The surface that the binder covered was a run of beta strands on a CS domain-containing protein from an oomycete, where lysines lay beside small and medium-sized hydrophobic side chains. The binder was a nanobody, and it reached this surface with its third complementarity-determining loop, CDR3.

The target sequence: MQVTIYVNHPDAGSLSKDKIHMKWTPTSLSLDITFEGEDVRSLVIPTLYAEIGDVKYKAKKDAIAFVLLKKDPQITWKSLNGAAKNIDDHIQYDDSLYD

The starting nanobody: DVQLVESGGGLVQAGGSLRVSCAASGRSISGYAMGWFRQAPGKEREFVAAISGNGGSTYYADSVKGRFTISRDSAKNTVYLQMNSLKPEDTAVYYCAAYDDGSIEYSLYDAFVDYWGQGTQVTVSS

The predicted pose of the binder on its target:
Amino acid sequence: MQVTIYVNHPDAGSLSKDKIHMKWTPTSLSLDITFEGEDVRSLVIPTLYAEIGDVKYKAKKDAIAFVLLKKDPQITWKSLNGAAKNIDDHIQYDDSLYD
Amino acid sequence: DVQLVESGGGLVQAGGSLRVSCAASGRSISGYAMGWFRQAPGKEREFVAAISGNGGSTYYADSVKGRFTISRDSAKNTVYLQMNSLKPEDTAVYYCAAYDDGSIEYSLYDAFVDYWGQGTQVTVSS
Repeated sequence: MQVTIYVNHPDAGSLSKDKIHMKWTPTSLSLDITFEGEDVRSLVIPTLYAEIGDVKYKAKKDAIAFVLLKKDPQITWKSLNGAAKNIDDHIQYDDSLYD
Repeated sequence: DVQLVESGGGLVQAGGSLRVSCAASGRSISGYAMGWFRQAPGKEREFVAAISGNGGSTYYADSVKGRFTISRDSAKNTVYLQMNSLKPEDTAVYYCAAYDDGSIEYSLYDAFVDYWGQGTQVTVSS
């Protein structure tokens, strides 16, 4: 079971991995992504809804998808359980993957 | 820009065999990794099989390993899933998936699929 976060950006598919800075703990997530022209997108969740064991990601044509692997797959996330800092129209998460 | 159309689904008896096909159009799938997912009613979509862009690597979900075979024919721009020893639990809509980086490293996660087909229904009667 997993939770997926999409960072939507038209230049996502050309972004090198060194521009994607991700930090996570079992209870927190911090993303800092630098697109061309110093266009920076950030998401900071100091306290996640439940614990995670790993984070994987792929830069797709128009989005970067982040897959958060739940430590307990039986826990359904009802939110990301924290205020996303710098929320903008280009960041979304897919609620259908919580079950 | 890549369009995927599955075909070959249908009703088949338990223990039987069926081959589903995925025809790609709009662009050659040469160099794309390809895969199959399936979704049964009321369940999450799950990974079934993947094949690398050069065809050199395949990977299967444990539930289908030894029974299903993924293959590709680049000249026909088509991917196949041969399903043998079918069980009622294999009943699902089967979706073709394409991955633009050619690697099966990301193939387990539907979030990493770049292009989807519309699906073909496979029903296995007991």

All the structures and binding outcomes here came from computation, and none was tested by experiment. Residues are numbered sequentially along each chain, without an antibody numbering scheme.

In the starting model, the binder's Phe112 lay across the target's Lys56, Tyr57, Lys58, Ala65 and Val67, with Tyr109 nearby against Lys56, Val67 and Leu69. Backbone hydrogen bonds joined binder positions 111 to 113 to the target's Lys58 and Lys60. That same Lys58 met the binder's Tyr106 and formed a salt bridge with its Asp114.

A script chose the mutations, always in the binder. Each trial was built on, and compared with, the best design up to that point, which we'll call the parent sequence.

## Trial 1

When aspartate 100 to histidine and tyrosine 109 to aspartate were applied, predicted binding went down sharply. The variant could not be placed reliably on the target. Asp100 had only brushed the target's Lys58, whereas Tyr109 had covered Lys56, Val67 and Leu69. A short, charged side chain probably suited that greasy patch poorly, though the histidine may have contributed.

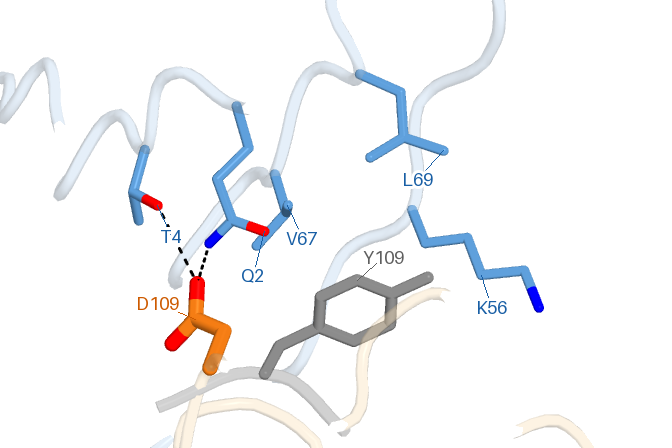
Tyrosine 109 to aspartate near the target's Lys56, Val67 and Leu69, with the old side chain gray, the new one orange and target residues blue. The close-ups each come from a single predicted structure, whose polar contacts are dashed; the description keeps to bonds found in a majority of the models.

## Trial 2

Next came aspartate 101 to threonine with alanine 111 to serine: no real predicted change from the parent sequence. Ser111 kept the backbone hydrogen bond to the target's Lys60 and added hydrogen bonds to Gln2 and Thr4, while position 101 lost its faint contact with Lys58. The extra bonds brought no net gain, perhaps because exposed polar groups do about as well with water. The parent stayed.

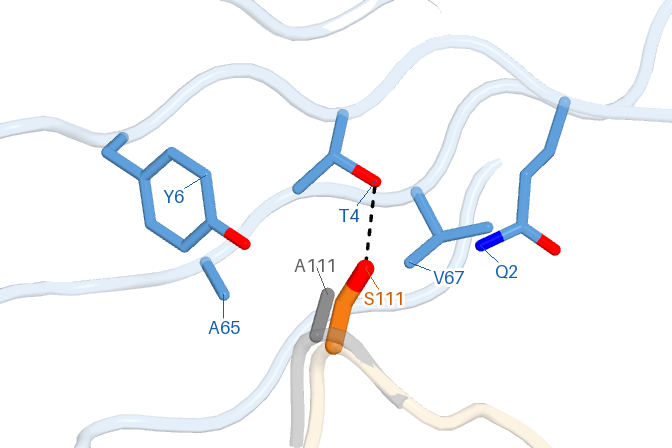
Alanine 111 to serine, with the target's Gln2, Thr4 and Tyr6.

## Trial 3

The predicted interaction between the target and the variant with tyrosine 109 to tryptophan, alanine 111 to tyrosine and phenylalanine 112 to valine suffered badly. No dependable binding geometry emerged. Valine offered much less surface than the ring that had stretched from the target's Lys56 to Val67, and the two enlarged side chains may have crowded the strands.

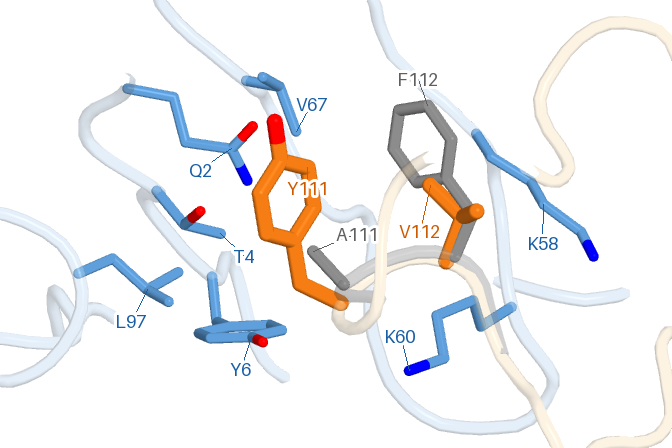
Alanine 111 to tyrosine and phenylalanine 112 to valine, overlaid on the parent's pose near the target's Thr4, Lys58 and Val67.

## Trial 4

After aspartate 101 to asparagine, tyrosine 106 to phenylalanine and valine 113 to leucine, modeled binding moved far downward. The nanobody's position became uncertain. Asp101 and Tyr106 had both touched the target's Lys58, and Val113 had bonded to Lys60 through its backbone. These were conservative mutations, and the contacts did not explain so large a loss.

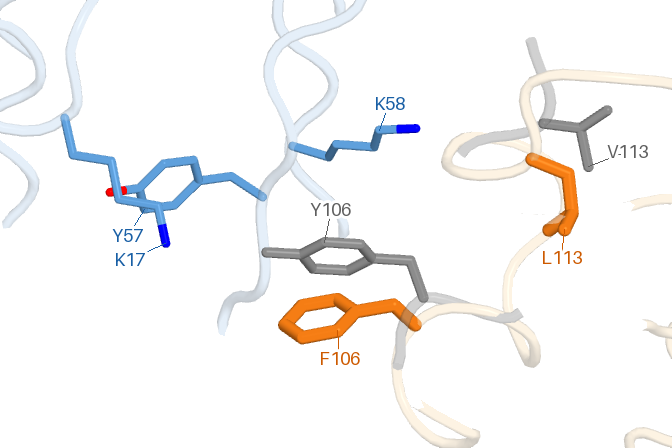
Tyrosine 106 to phenylalanine and valine 113 to leucine, with the target's Lys17, Tyr57 and Lys58.

## Trial 5

Introducing tyrosine 106 to aspartate, leucine 108 to arginine and tyrosine 109 to phenylalanine gave an improvement in predicted binding. Where Tyr106 had leaned on the target's Lys58, Asp106 formed a salt bridge with Lys56. Phe109 preserved the contacts with Lys56, Val67 and Leu69 and also reached Gln2. Arg108 grazed the target's Leu69 and Asp99, which the leucine had not done.

Elsewhere, the binder's Asp100 gained a salt bridge to the target's Lys58. Better charge pairing around an intact aromatic contact was a plausible explanation, although no mutation could be credited alone. All three were carried forward.

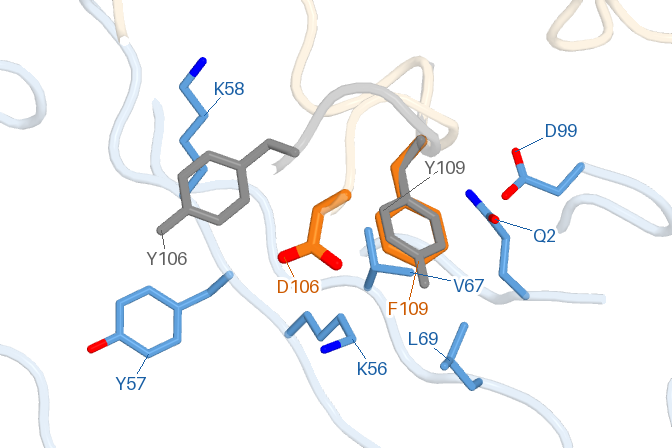
Tyrosine 109 to phenylalanine and tyrosine 106 to aspartate, with the target's Lys56, Lys58, Val67 and Leu69.

## Trial 6

With aspartate 110 to serine and phenylalanine 112 to glutamate applied, computed binding fell steeply. The model found no convincing complex. Asp110 had merely skimmed the target's Gln2, so suspicion fell on position 112. Despite the nearby lysines, glutamate was probably a poor substitute for a ring covering the target's Ala65 and Val67.

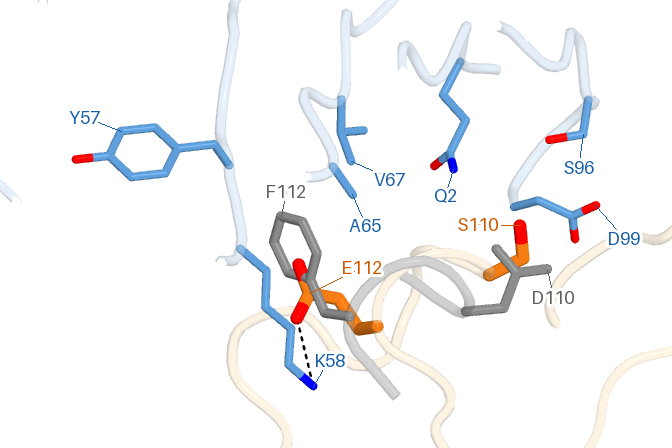
Phenylalanine 112 to glutamate and aspartate 110 to serine, with the target's Gln2, Lys58, Ala65 and Val67.

## Trial 7

Then came tyrosine 99 to glutamate, aspartate 100 to asparagine and aspartate 114 to tyrosine: a large predicted regression from the parent sequence. The binding arrangement was left unresolved. Both aspartates had formed salt bridges with the target's Lys58, which neutral replacements could not do. An acid at position 99, previously in light contact with that lysine, apparently did not compensate.

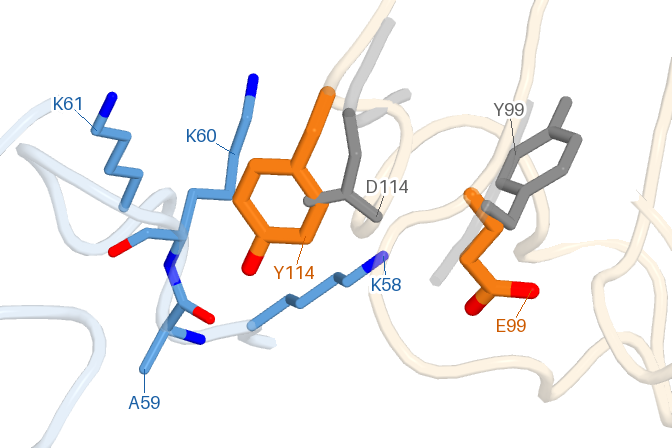
Aspartate 114 to tyrosine and tyrosine 99 to glutamate, overlaid on the parent's pose beside the target's Lys58 and Lys60.

## Trial 8

The modeled interaction between the target and the variant with aspartate 101 to glycine, phenylalanine 109 to leucine and phenylalanine 112 to isoleucine suffered heavily. No reliable placement remained. Both rings over the target's Val67 had become aliphatic side chains, suggesting that hydrophobicity without a broad, flat face was insufficient. Glycine, replacing a marginal contact with the target's Lys58, may also have loosened the loop.

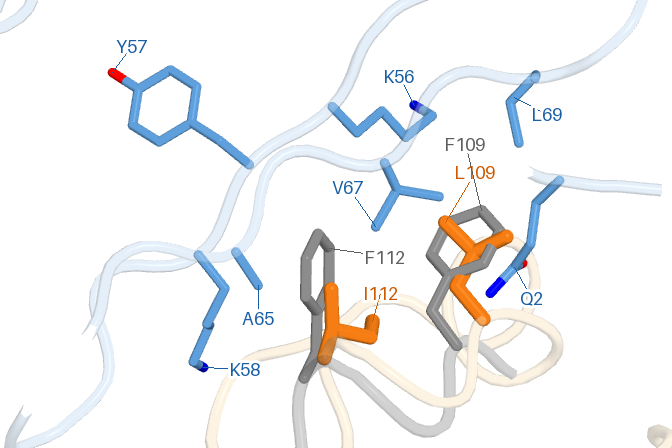
Phenylalanine 112 to isoleucine and phenylalanine 109 to leucine, with the target's Lys56, Val67 and Leu69.

## Trial 9

Per the model, binding after arginine 108 to lysine, aspartate 110 to leucine and aspartate 114 to leucine moved strongly downward. The complex was too uncertain to read. Arg108 and Asp110 had only fringe contacts, so the likeliest cost was removing the acid at 114 that had paired with the target's Lys58.

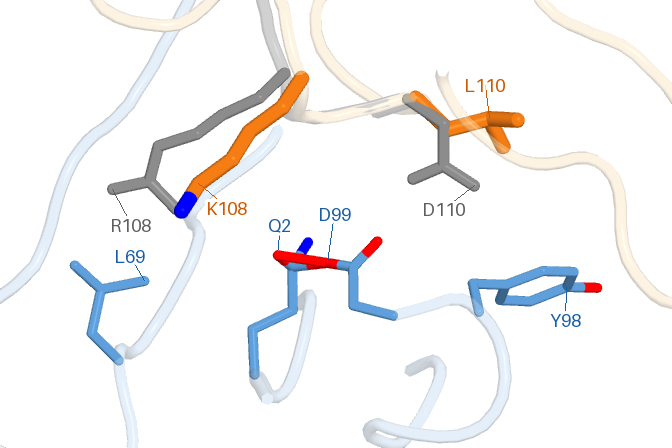
Aspartate 110 to leucine and arginine 108 to lysine, with the target's Gln2, Leu69 and Asp99.

## Trial 10

Introducing aspartate 101 to serine, arginine 108 to phenylalanine and phenylalanine 112 to histidine brought a steep decline in predicted binding. The nanobody had no settled position. Of the three original residues, only Phe112 had made extensive contact. Histidine kept a ring there, but a smaller, more polar one, probably less suited to the target's Ala65 and Val67.

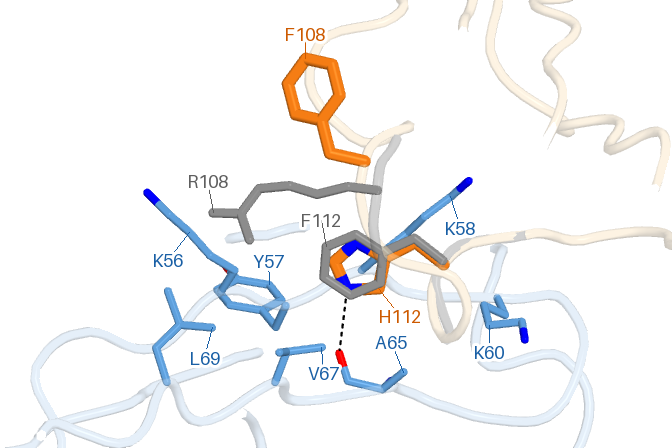
Phenylalanine 112 to histidine and arginine 108 to phenylalanine, with the target's Ala65, Val67 and Leu69.

## Trial 11

When asparagine 54 to serine and serine 103 to aspartate were applied, predicted binding went up. Neither position 54, in CDR2, nor position 103, in CDR3, touched the target consistently before or after. However, the binder's Asp101 gained a salt bridge and a backbone hydrogen bond to the target's Lys58, while Asp100 lost its bridge.

The effect seemed indirect, perhaps through loop shape or added negative charge near a lysine-rich surface. Both mutations joined the parent sequence.

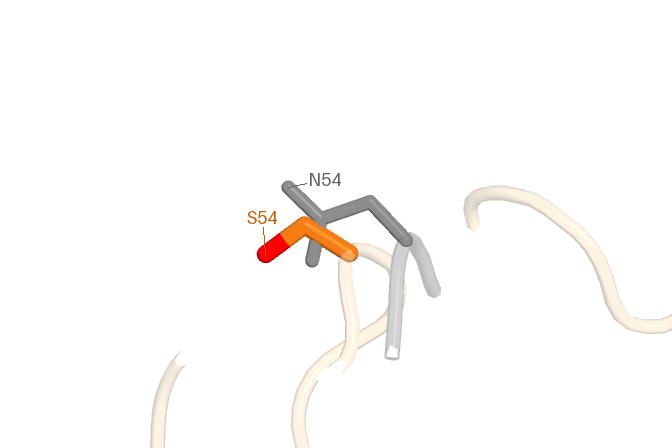
Asparagine 54 to serine, with no target residue close enough to draw.

## Trial 12

Next was tyrosine 99 to valine with aspartate 100 to glutamate and aspartate 106 to serine: a predicted regression from the parent sequence. Val99 still brushed the target's Lys58, but Glu100 no longer did. Ser106 gave up both the packing and the salt bridge with Lys56, and the binder's Asp101 lost its bridge to Lys58. Weaker charge pairing at both lysines plausibly explained the decline.

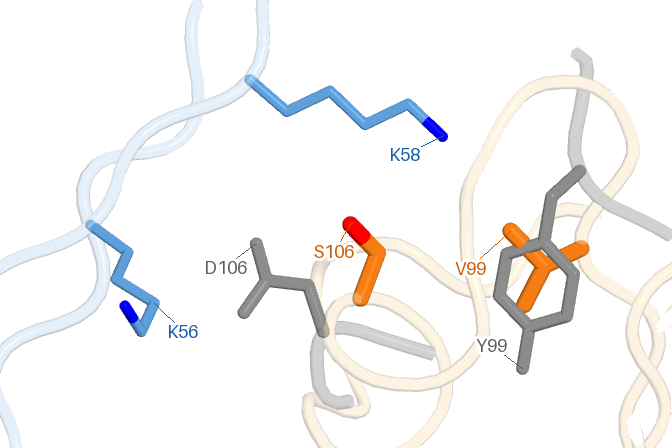
Aspartate 106 to serine and tyrosine 99 to valine, with the target's Lys56 and Lys58.

## Trial 13

The computed interaction between the target and the variant with tyrosine 99 to tryptophan and alanine 111 to serine suffered greatly. Trp99 stayed in glancing contact with the target's Lys58. Ser111 retained alanine's contacts with Tyr6 and Lys60 and added Thr4, but the binder's Asp101 lost its backbone hydrogen bond to Lys58. Serine had been tolerated in trial 2, which hinted that tryptophan disturbed the loop, though the parent differed and the contacts hardly explained the size of the drop.

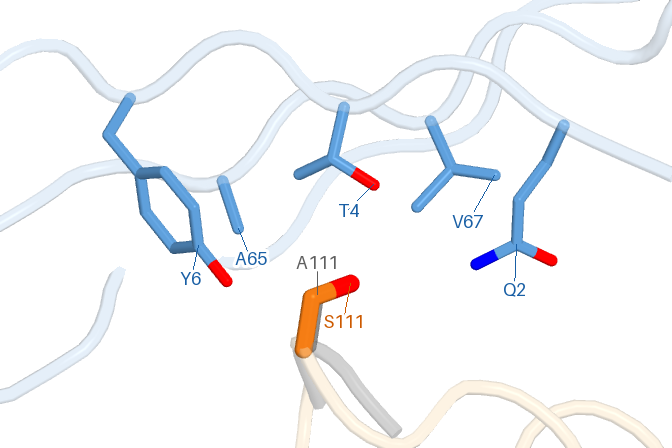
Alanine 111 to serine, with the target's Thr4, Tyr6 and Val67.

## Trial 14

After aspartate 106 to glutamate, phenylalanine 112 to tryptophan and aspartate 114 to asparagine, modeled binding moved far downward. No trustworthy complex emerged. Asparagine removed a charge paired with the target's Lys58, glutamate lengthened the partner of Lys56, and tryptophan may have outgrown the space over Ala65 and Val67. Any of these could have mattered.

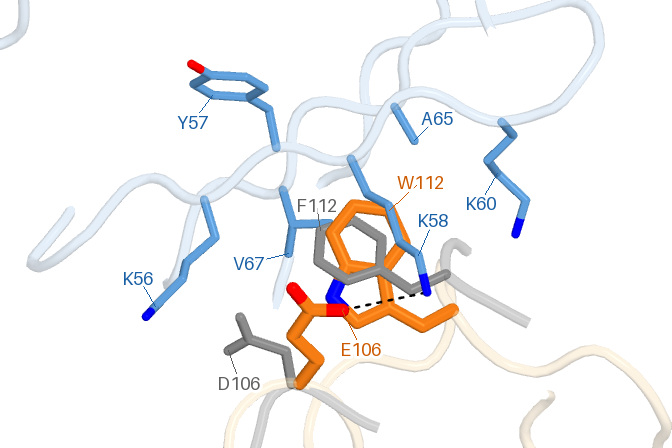
Phenylalanine 112 to tryptophan and aspartate 106 to glutamate, with the target's Lys56, Ala65 and Val67.

## Trial 15

Introducing aspartate 101 to glutamine, phenylalanine 112 to glutamine and aspartate 114 to glutamate produced a large decline in expected binding. The variant could not be positioned with confidence. All three original residues had engaged the target's Lys58. Removing a charge, replacing the ring and lengthening the other acid probably dismantled that cluster.

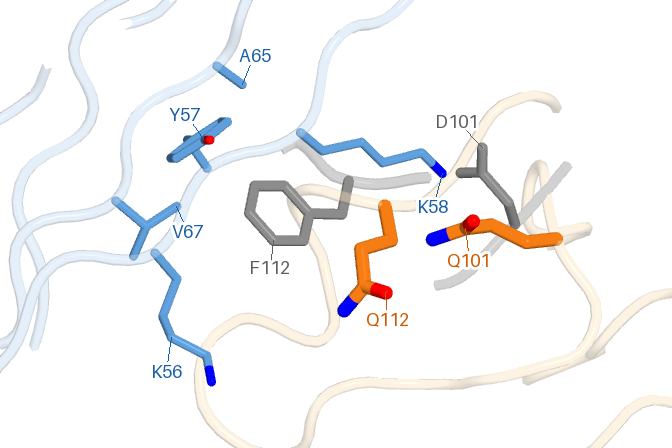
Phenylalanine 112 to glutamine and aspartate 101 to glutamine, overlaid on the parent's pose near the target's Lys58 and Val67.

## Trial 16

With aspartate 101 to glutamate, phenylalanine 112 to aspartate and aspartate 114 to glutamate applied, predicted binding dropped sharply. Again the geometry was undetermined. All three positions that had met the target's Lys58 were now acidic, suggesting that charge could not make up for lost aromatic packing or altered side-chain reach.

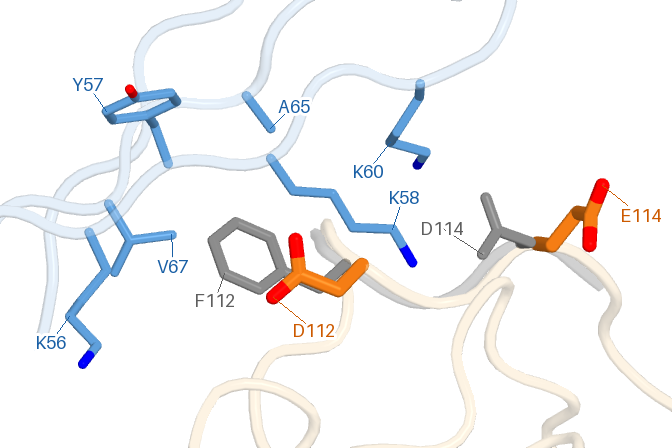
Phenylalanine 112 to aspartate and aspartate 114 to glutamate, overlaid on the parent's pose near the target's Lys58, Lys60 and Val67.

## Trial 17

Then came phenylalanine 109 to histidine, aspartate 110 to proline and alanine 111 to valine: a major predicted regression from the parent sequence. The model offered no dependable fit. Histidine made the ring that had covered the target's Val67 and Leu69 more polar. Proline and a branched valine may also have strained the backbone where Ala111 had bonded to the target's Lys60.

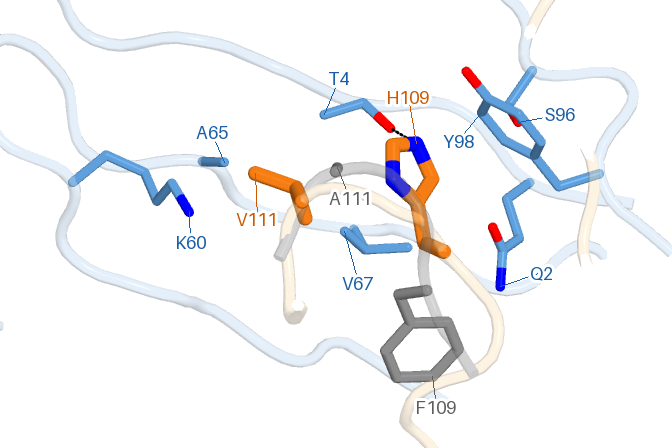
Phenylalanine 109 to histidine and alanine 111 to valine, with the target's Thr4, Lys60 and Val67.

## Trial 18

The predicted interaction between the target and the variant with aspartate 106 to glutamate, alanine 111 to isoleucine and phenylalanine 112 to tryptophan suffered severely. Its placement was unreliable. Unlike trial 14, this one kept Asp114, and that was not enough. Added bulk against the target's Tyr6 and Val67 may have lifted the loop off the strands, though a longer acid at Lys56 could also have hurt.

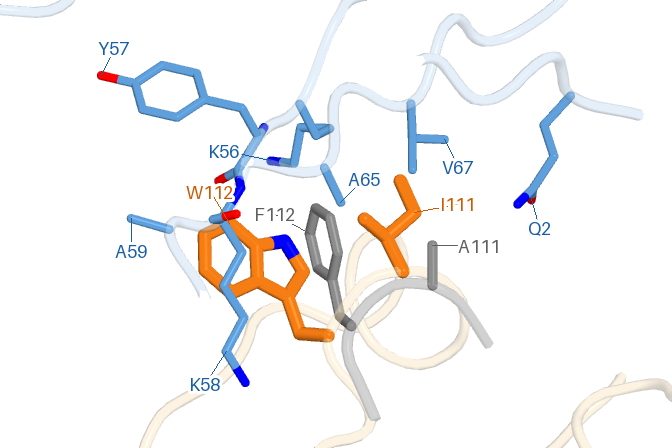
Phenylalanine 112 to tryptophan and alanine 111 to isoleucine, overlaid on the parent's pose near the target's Lys58, Ala65 and Val67.

## Trial 19

Per the model, binding after arginine 108 to isoleucine, aspartate 110 to valine and aspartate 114 to serine moved a long way downward. No clear binding mode survived. As in trial 9, light contacts with the target's Leu69 and Gln2 changed together with the salt bridge to Lys58, and losing the bridge seemed the likelier cause.

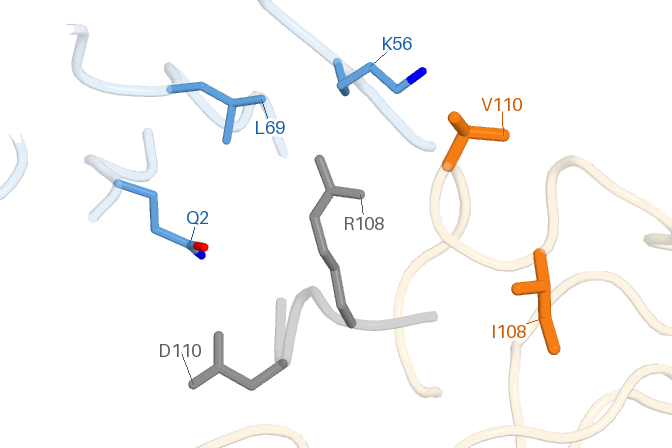
Aspartate 110 to valine and arginine 108 to isoleucine, overlaid on the parent's pose near the target's Gln2, Lys56 and Leu69.

## The design and its target

The best design came from trial 11. It carried asparagine 54 to serine, serine 103 to aspartate, tyrosine 106 to aspartate, leucine 108 to arginine and tyrosine 109 to phenylalanine. Its predicted binding was far better than the starting nanobody's, with moderate confidence in the modeled interface.

Its sequence: DVQLVESGGGLVQAGGSLRVSCAASGRSISGYAMGWFRQAPGKEREFVAAISGSGGSTYYADSVKGRFTISRDSAKNTVYLQMNSLKPEDTAVYYCAAYDDGDIEDSRFDAFVDYWGQGTQVTVSS

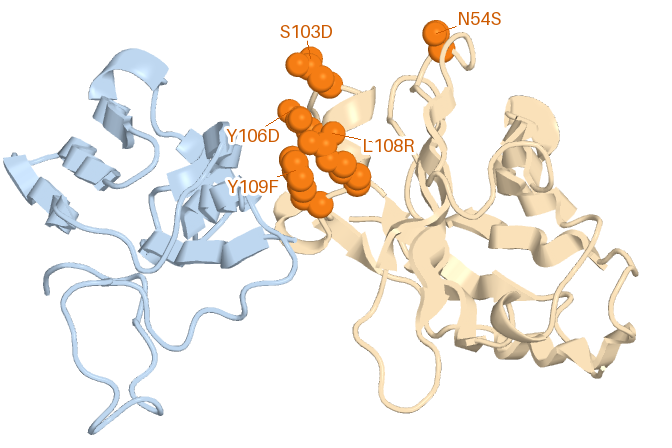
The final complex, with the target pale blue, the binder pale orange and side chains that differ from the start as orange spheres.

So what did this target want? The predictions favored aromatic cover over its Ala65, Val67 and Leu69, supplied by phenylalanine at binder position 112 and phenylalanine or tyrosine at 109. Around those rings, they favored short acids: binder Asp106 for the target's Lys56, and Asp101 and Asp114 for its Lys58. Backbone hydrogen bonds from binder positions 101 and 111 to 113 completed the interface at the target's Lys58 and Lys60, with a small side chain preferred at 111.

The predictions argued against replacing Phe112 or Asp114, putting a polar residue at 109, or adding bulk at 111. Because mutations always came in groups, those warnings remain inferences. The most favored binder kept two phenyl rings on the hydrophobic patch and placed aspartates within reach of the neighboring lysines.